# Antibody Fv replacements against a Mur ligase C-terminal domain-containing protein

Target, a Mur ligase C-terminal domain-containing protein from Verrucomicrobiota (residues unprefixed): MGNGRGQVRAEDLEFGADGTTFTLVIEGEESARVDLPVPGRHMVTNALLAAAVGWKLGIPPAEIAAGLSGASLTGGRLGRYDYRGTTVIDDTYNANPESMAAAIETLADTPVPEGSRRIIVLGRMGELGPHASAAHLRTGALAAERHLKVIAVGAGSEGIAEGAKGAPHFSDLEEAAQWLTREVKPGDVVLFKGSRSATVERVMHAAFPR

Starting Fv (heavy chain H:, light chain L:, each numbered sequentially): VH: EVQLVESGGGLVQPGKSLKLSCEASGFTISDHHMHWVRQAPGRGLESVAYIRSDTGETKYADAVKGRFTVSRDNAKNLLFLQMNILKSEDTAMYYCARGPVSLEYWGQGTMVTVSS VL: DIQMTQSPSSLPASLGDRVTINCQASQDIYKALNWYQQKPGKAPKLLIYYIKYLEDGVPSRFSGSGSGRDSSFTISSLESEDIGSYYCQQGFKGPYTFGPGTKLEIK

Co-folded model of the target and the binder:
């Protein structure tokens, strides 16, 4: 948690479909190996921020690493699970432009078999006021720029489909789930995200029941 | 109900060309990644070529790069393998198969023998 | 290219035996590993996809497991219809590569 020179940092990062491993390095302290049970480079950044807080609170690096290695997602974001060879990423608790960009980057960094899809199922973002139209367009455009297959779901997400140019929009959540059941194959990775009111987890649970 | 039927095999001389066909029924060929896999007599399985459903991009095993071309006719639901400059080591049963990742459905194969 | 190794190359076994075939990839293939059975004179048949999932219609005596680069295929109790060759295959990077095969024989 230094002044930007990497007092708390990750080294030897290895990104996997199920999680990320790295060496937690805190200057002036012994290093510790972390086996983070969630994928994505932004989750490593979040883990480093949490580690920095723990270090400031006097927690030893080995305990910080153990805590990070035992991390789980909370709320409508129980993390990731496998559904008959499809990787499902639950990021449905809430959404804003920054968390949408982070989810897009996480999915883009997720290894998939060649020819498999990185599919992102997005509902509307809430609490954007007059910025909503531009934010939805930019989110769709970013996802398409990162070569994700974009599926917009529910009312208010139309701008995401428009920004992704040619992405489907399903106003009916059941139709979205049926499309996913029919079209998704083993090897694909599917990430679900939207505001709480978008209830995107209903699509996830219908298509990929646990 | 899903069926793949290969045709066009036969005896050819080294250096000559042959075009294999695979007719798909029970599904739309452009919706799936399609593969050619071969097996020399008494030997194991070897991927030859693959075409992606989404991008139409093709990939080839090193042993056939520059000599073989995979293509498809979506209107007729056909997959093709154009084999040029054939060598004796290309002698094999050639299978058409449906992917991606795993090869769920296979044809019965068509035999290609390259002999002088 | 991703190299696939497979052992044993030949496996004589008795009816009712538990049979295990091992497969190793030269790099991480992110669970994109599949198993095929090929009976003499027939096309290969997909048995197991994505390490451990049985294809529809495949008997439950077949199973798969694995982590990292290492995978195994098991027949819990060998039956006479199980005679044939078995191949592992990585599906992570095209063109896909197969293991060299294991010939399963009775006796």
């Amino acid at each position: 948690m230094g002044n930007g020179r990497g007092q708390v940092r990750a080294e030897d990062l290895e990104f996997g479909a199920d999680g990320t491993t790295f060496t937690l390095v805190i200057e002036g302290e012994e290093s510790a190996r972390v086996d983070l049970p969630v994928p994505g480079r932004h989750m490593v950044t979040n883990a480093l921020l949490a580690a920095a807080v723990g270090w400031k609170l006097g927690i030893p690096p080995a305990e910080i690493a153990a805590g990070l290695s035992g991390a789980s997602l909370t709320g409508g974001r129980l993390g990731r699970y496998d559904y008959r060879g499809t990787t499902v990423i639950d990021d449905t608790y809430n959404a804003n432009p920054e968390s949408m960009a982070a989810a897009i980057e996480t999915l883009a960094d997720t290894p998939v078999p060649e020819g498999s899809r990185r599919i992102i199922v997005l509902g509307r973002m809430g609490e954007l006021g007059p910025h909503a139209s531009a934010a939805h367009l930019r989110t769709g455009a970013l996802a398409a720029e990162r070569h994700l297959k974009v599926i917009a779901v529910g009312a208010g997400s139309e701008g995401i489909a428009e920004g992704a140019k040619g992405a489907p929009h399903f106003s009916d959540l059941e139709e979205a789930a049926q499309w996913l059941t029919r079209e998704v194959k083993p090897g694909d990775v599917v990430l679900f995200k939207g505001s709480r009111s978008a209830t995107v987890e209903r699509v996830m649970h219908a298509a990929f029941p646990r | 109900e899903v069926q793949l039927v290969e045709s066009g095999g036969g005896l050819v001389q080294p250096g000559k060309s042959l075009k294999l066909s695979c007719e798909a029924s029970g599904f739309t060929i452009s919706d799936h990644h399609m593969h050619w896999v071969r097996q020399a007599p008494g030997r194991g399985l070897e991927s030859v070529a693959y075409i992606r459903s989404d991008t139409g991009e093709t990939k080839y095993a090193d042993a056939v790069k520059g000599r073989f071309t995979v293509s498809r006719d979506n209107a007729k639901n056909l997959l093709f393998l154009q084999m040029n400059i054939l060598k004796s080591e290309d002698t094999a049963m050639y299978y058409c198969a449906r992917g991606p990742v795993s090869l769920e459905y296979w044809g019965q194969g068509t035999m290609v023998t390259v002999s002088s | 290219d991703i190299q696939m190794t497979q052992s044993p190359s030949s496996l004589p076994a008795s009816l009712g035996d538990r049979v295990t075939i091992n497969c190793q990839a030269s790099q991480d293939i992110y669970k994109a590993l599949n198993w095929y059975q090929q009976k003499p004179g027939k096309a290969p048949k997909l048995l197991i996809y994505y390490i451990k999932y049985l294809e529809d219609g495949v008997p439950s005596r077949f199973s798969g497991s694995g982590s990292g680069r290492d995978s195994s295929f098991t027949i819990s109790s060998l039956e006479s219809e199980d005679i044939g060759s078995y191949y592992c295959q990585q599906g992570f990077k095209g063109p896909y590569t197969f293991g060299p095969g294991t010939k399963l024989e009775i006796k």

All structures and effects described here were computed, and none was confirmed by experiment.

## Around the target's P111–G115 loop

The mutant containing L:Y30W, in CDR-L1, was predicted to bind about as tightly as the starting design. The tyrosine had packed against target P111, and the larger tryptophan kept that contact while also reaching G16 and A17. The extra surface brought no evident benefit, and the starting design remained the running best.

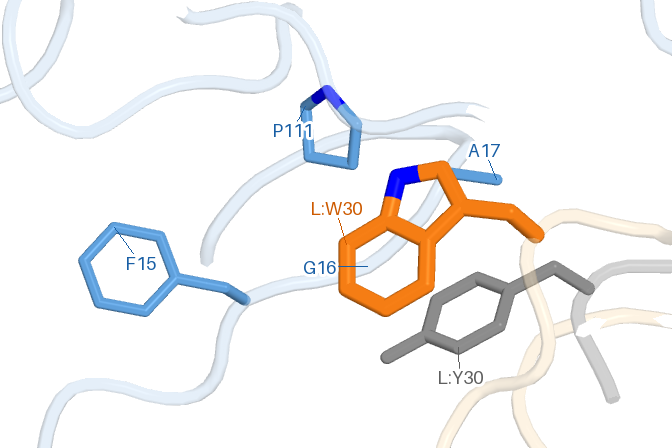
L:Y30W is shown near target F15, G16, A17 and P111, with the old side chain gray, the new one orange and target residues blue. In every panel, a dashed line is a polar contact in that particular model; the description keeps to bonds found in a majority of the models.

With H:D31S in CDR-H1 and H:R52Y in CDR-H2, predicted binding stayed where it was. Neither residue at H:31 made a lasting contact. H:R52 had only grazed E114 and G115, whereas the tyrosine packed against E114 and hydrogen-bonded to it. Meanwhile H:K59 lost its packing on that glutamate, so one contact may simply have been traded for another. The pair was not kept.

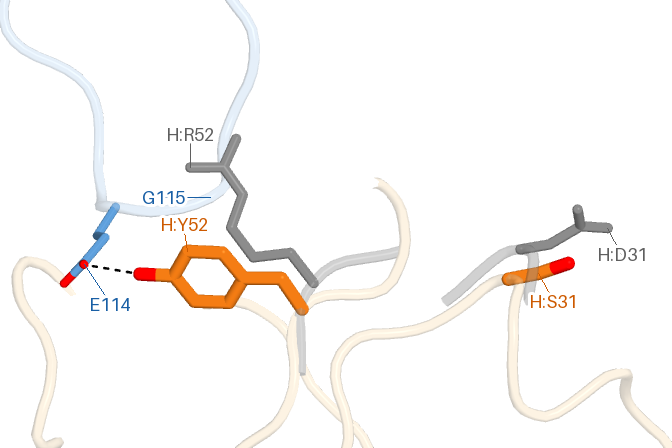
H:R52Y and H:D31S are shown with target E114 and G115.

The computed effect of L:Y96N, in CDR-L3, was neutral. The tyrosine had been at the fringe of E114, and the shorter asparagine had no steady contact with the target. The ring therefore seemed to contribute little, and the running best was unchanged.

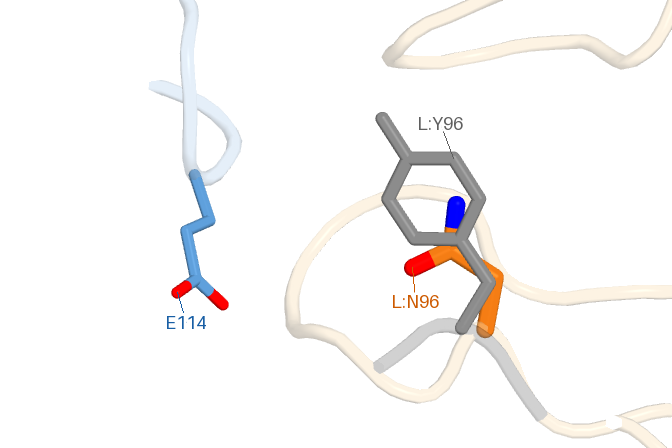
L:Y96N is shown with target E114.

Combining H:Y50M in CDR-H2 with L:F92I in CDR-L3 gave a large predicted loss. H:Y50 had merely brushed E114, but L:F92 had lain against P111, V112 and P113 and formed a backbone-to-backbone hydrogen bond with E114. The mutant could not be placed reliably on the target, so its contacts were unknown. A β-branched isoleucine might cover this proline-rich stretch less well than a flat ring, although the methionine could also have been responsible. Both were discarded.

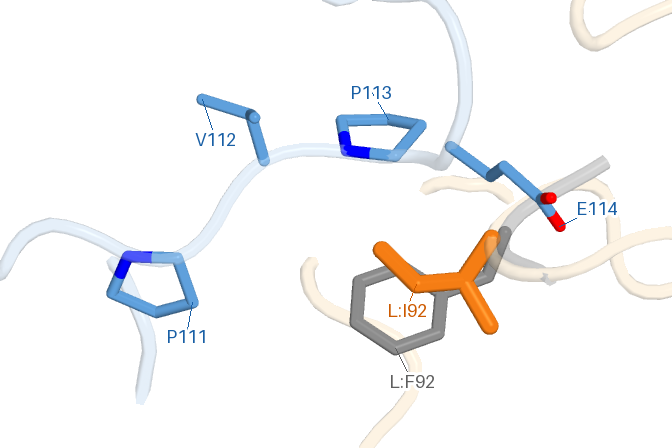
L:F92I is shown with target P111, V112, P113 and E114.

After H:R52S, the binder was expected to hold the target about as tightly as the running best did. Serine gave up the arginine's marginal contacts with E114 and G115. Despite the nearby glutamate, a positive charge at H:52 appeared dispensable in this background. Arginine was retained.

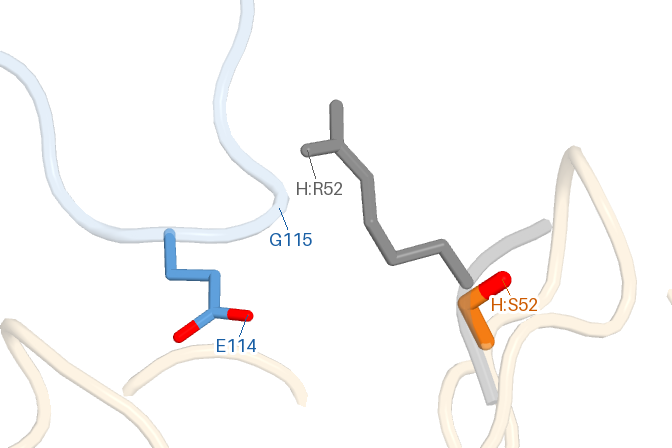
H:R52S is shown with target E114 and G115.

The mutant containing L:K31R in CDR-L1 and L:F92Y bound with essentially unchanged predicted tightness. The lysine had lightly touched D18, and the arginine lightly touched D82 instead. Tyrosine at L:92 no longer packed on P111 but preserved the packing on V112 and P113 and the backbone bond to E114. Both replacements conserved the character of the side chain, which probably explained their tolerance. Neither was adopted.

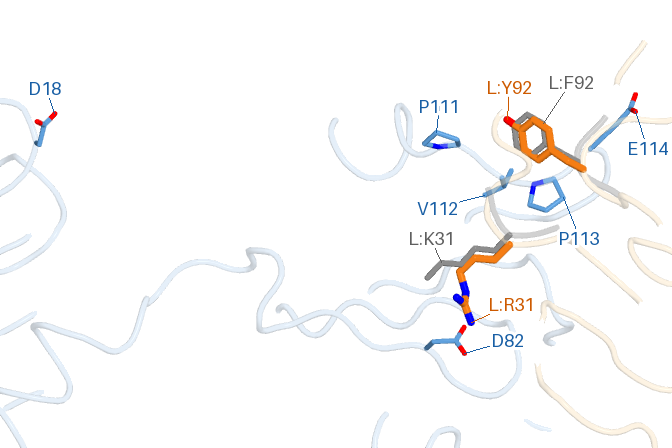
L:F92Y and L:K31R are shown with target D18, D82, P111, V112, P113 and E114.

## CDR-H3, CDR-L2 and neighboring loops

For H:P100N in CDR-H3 together with L:Y50T in CDR-L2, predicted binding improved. The proline had made no stable contact, and the asparagine just reached K185. Threonine packed on G85, as the tyrosine had. The clearest change lay elsewhere, as L:K31 gained a salt bridge with D82 and a hydrogen bond to T87. Removing the bulky ring may have let the lysine approach these strand residues, while replacing proline may have relaxed CDR-H3. Their separate contributions were unresolved, and both were carried forward in the new running best.

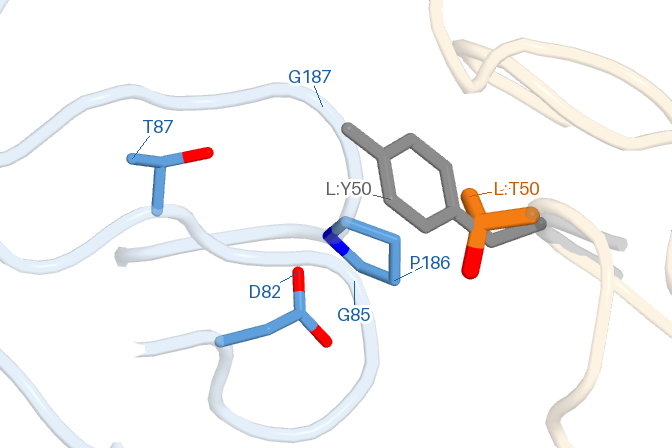
L:Y50T is shown with target D82, G85, T87, P186 and G187.

The modelled effect of H:R52V with the reversion H:N100P was detrimental. Valine lost the arginine's slight contacts with E114 and G115, and proline lost the asparagine's with K185. A potentially repulsive approach of H:E57 to E114 also disappeared, without rescuing the mutant. Since H:52 had earlier tolerated serine and tyrosine, the proline was the more likely cause, but valine was never examined alone. The pair was rejected.

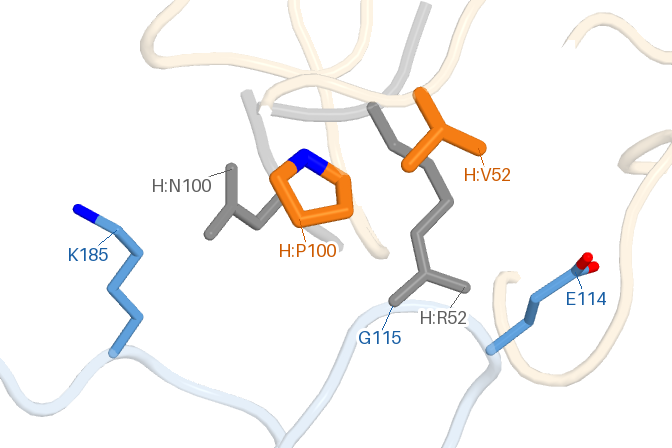
H:N100P and H:R52V are shown with target E114, G115 and K185.

H:D31T was judged neutral for predicted binding. In the running best the aspartate lay at the edge of K185, whereas threonine made no persistent contact. As with the earlier serine, removing the charge had no apparent cost, suggesting a peripheral position. Aspartate stayed.

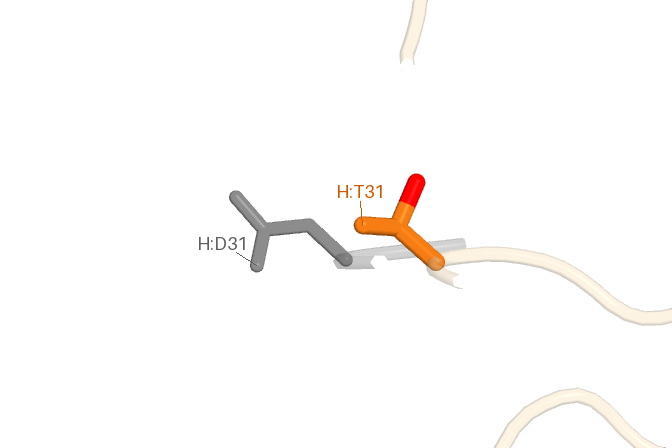
H:D31T is shown, with no target residue close enough to be drawn.

After L:Y30Q and the CDR-L3 replacement L:G91S, the binder was predicted to hold the target more loosely than the running best did. Glutamine only skimmed P111 and P113, where tyrosine had packed on P111. Serine added a faint contact with E114 to the glycine's faint contact with P113. More widely, H:V101 moved from P113 to G115, P186 and G187, and L:K31 lost its bonds to D82 and T87. This suggested a shifted binding pose, which could have arisen from losing the ring or from adding a side chain at L:91. Neither replacement was kept.

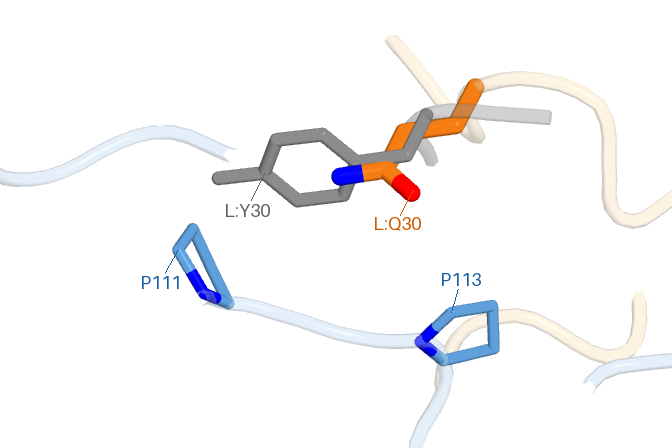
L:Y30Q is shown with target P111 and P113.

## The light-chain framework and CDR-L3

The mutant containing the framework replacement L:Y49S bound more loosely in the prediction. Tyrosine had packed against P186, but serine made no steady contact, and the hydrogen bond from L:K31 to T87 was also lost. Aromatic rings pack well on proline, and this one may additionally have steadied the neighboring light-chain contacts. Tyrosine was retained.

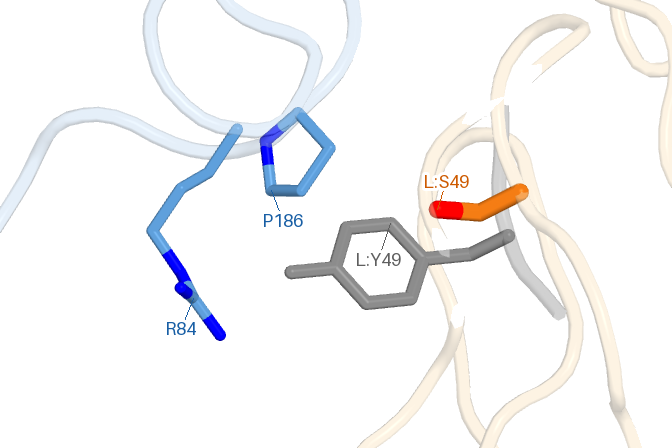
L:Y49S is shown with target R84 and P186.

With H:D54I in CDR-H2 and L:Y49P, predicted binding became far worse. H:D54 had not engaged the target consistently, while L:Y49 had supplied the ring against P186. No dependable model of the complex emerged. Proline removed that ring and may have distorted the backbone leading into CDR-L2, making it the likelier cause, though a contribution from the isoleucine could not be excluded. Both were dropped.

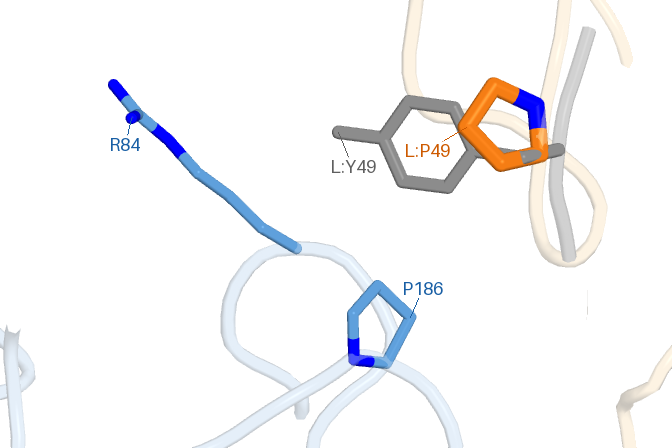
L:Y49P is shown with target R84 and P186.

The predicted effect of L:G94V, in CDR-L3, was favorable. Glycine had offered only a backbone hydrogen bond to E114. Valine kept that bond and added packing against the glutamate, whose methylene groups can accept a small hydrophobic neighbor. In addition, H:N100 gained a hydrogen bond to S116, L:F92 regained packing on P111, and H:E57 no longer lay close to the like-charged E114. Valine may thus have both filled a gap and settled the surrounding loops. This mutant became the running best.

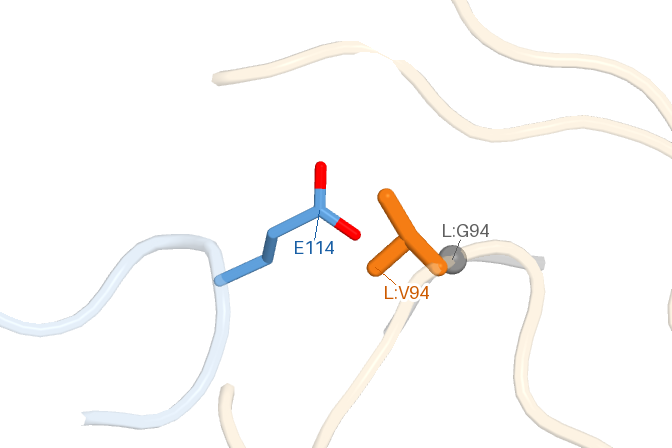
L:G94V is shown with target E114.

L:Y49F registered as neutral for computed binding. Phenylalanine preserved the packing on P186 and also packed on R84. The tyrosine had hydrogen-bonded to R84 in the starting design, but no longer did so in the running best. Taken with the serine result, this indicated that the ring mattered more than its hydroxyl. The replacement was not adopted.

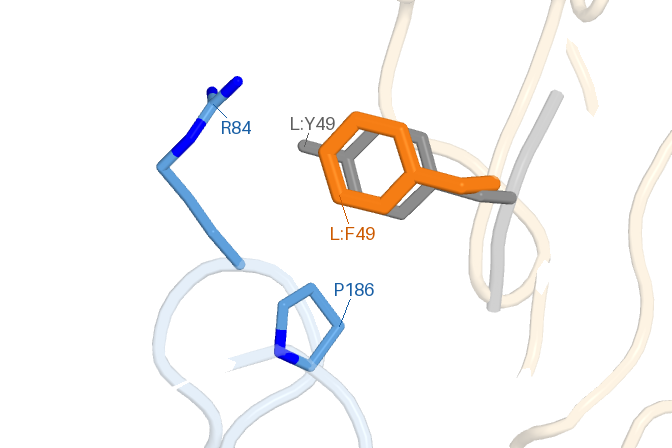
L:Y49F is shown with target R84 and P186.

After L:F92Y alone, the binder was expected to grip the target about as firmly as the running best did. Tyrosine again gave up P111 while keeping the packing on V112 and P113 and the backbone bond to E114. The contact between L:92 and P111 therefore appeared expendable, and phenylalanine was left in place.

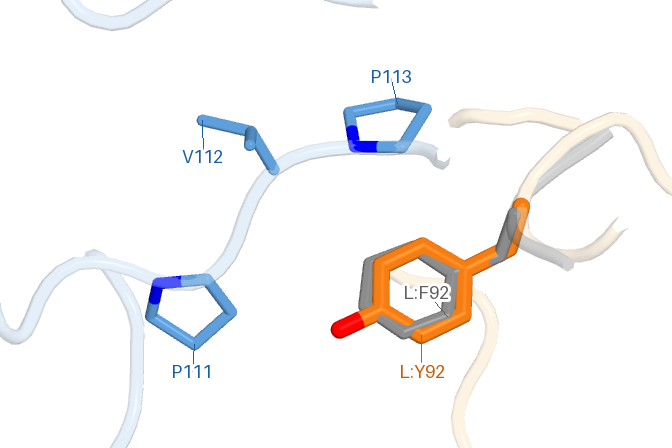
L:F92Y is shown with target P111, V112 and P113.

## The assembled interface

The best design overall carried H:P100N, L:Y50T and L:G94V. It was predicted to bind far better than the starting design, with a confidently modelled interface.

Its sequence: VH: EVQLVESGGGLVQPGKSLKLSCEASGFTISDHHMHWVRQAPGRGLESVAYIRSDTGETKYADAVKGRFTVSRDNAKNLLFLQMNILKSEDTAMYYCARGNVSLEYWGQGTMVTVSS VL: DIQMTQSPSSLPASLGDRVTINCQASQDIYKALNWYQQKPGKAPKLLIYTIKYLEDGVPSRFSGSGSGRDSSFTISSLESEDIGSYYCQQGFKVPYTFGPGTKLEIK

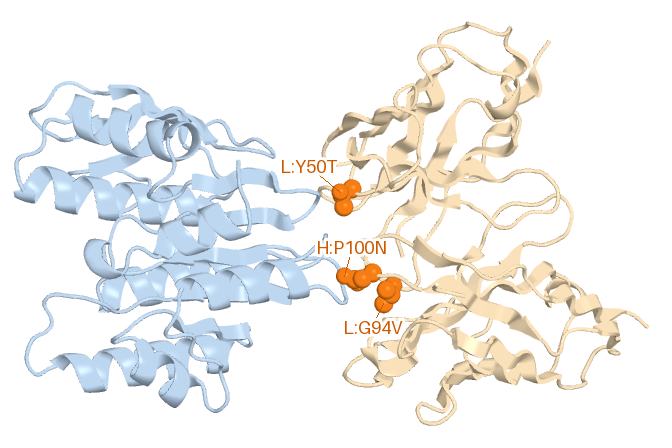
The whole final complex is shown with the target pale blue, the binder pale orange and the side chains that differ from the start as orange spheres.

The predictions favored a binder that combined nonpolar packing with hydrogen bonds along the target's P111–S116 loop. An aromatic residue suited both L:30 (tyrosine or tryptophan against P111) and L:92 (phenylalanine or tyrosine against V112 and P113), with H:V101 also covering P113. E114 was held by the backbones of L:92 and L:94, by valine packing at L:94 and by a salt bridge from H:K59. H:H33 hydrogen-bonded to the backbone of G115, H:R52 packed on that glycine, and a polar asparagine at H:100 bonded to S116.

On the adjoining surface, the predictions favored an aromatic ring at L:49 against P186, and a compact threonine at L:50 against G85, the latter introduced only together with H:N100. L:K31 supplied a positive charge for D82 and a donor for T87, while L:Y53 bonded to D82 and packed on R84. L:Y53, H:H33, H:K59 and H:V101 were never varied, so their roles rested on modelled contacts alone.

The predictions argued most directly against replacing the ring at L:49 with a small polar side chain. They also disfavored, though only as pairs, L:Y49P with H:D54I, L:F92I with H:Y50M, L:Y30Q with L:G91S, and a return to proline at H:100 with H:R52V. Extra bulk at L:30 and the changes tried at H:31, H:52 and L:96 offered no predicted advantage.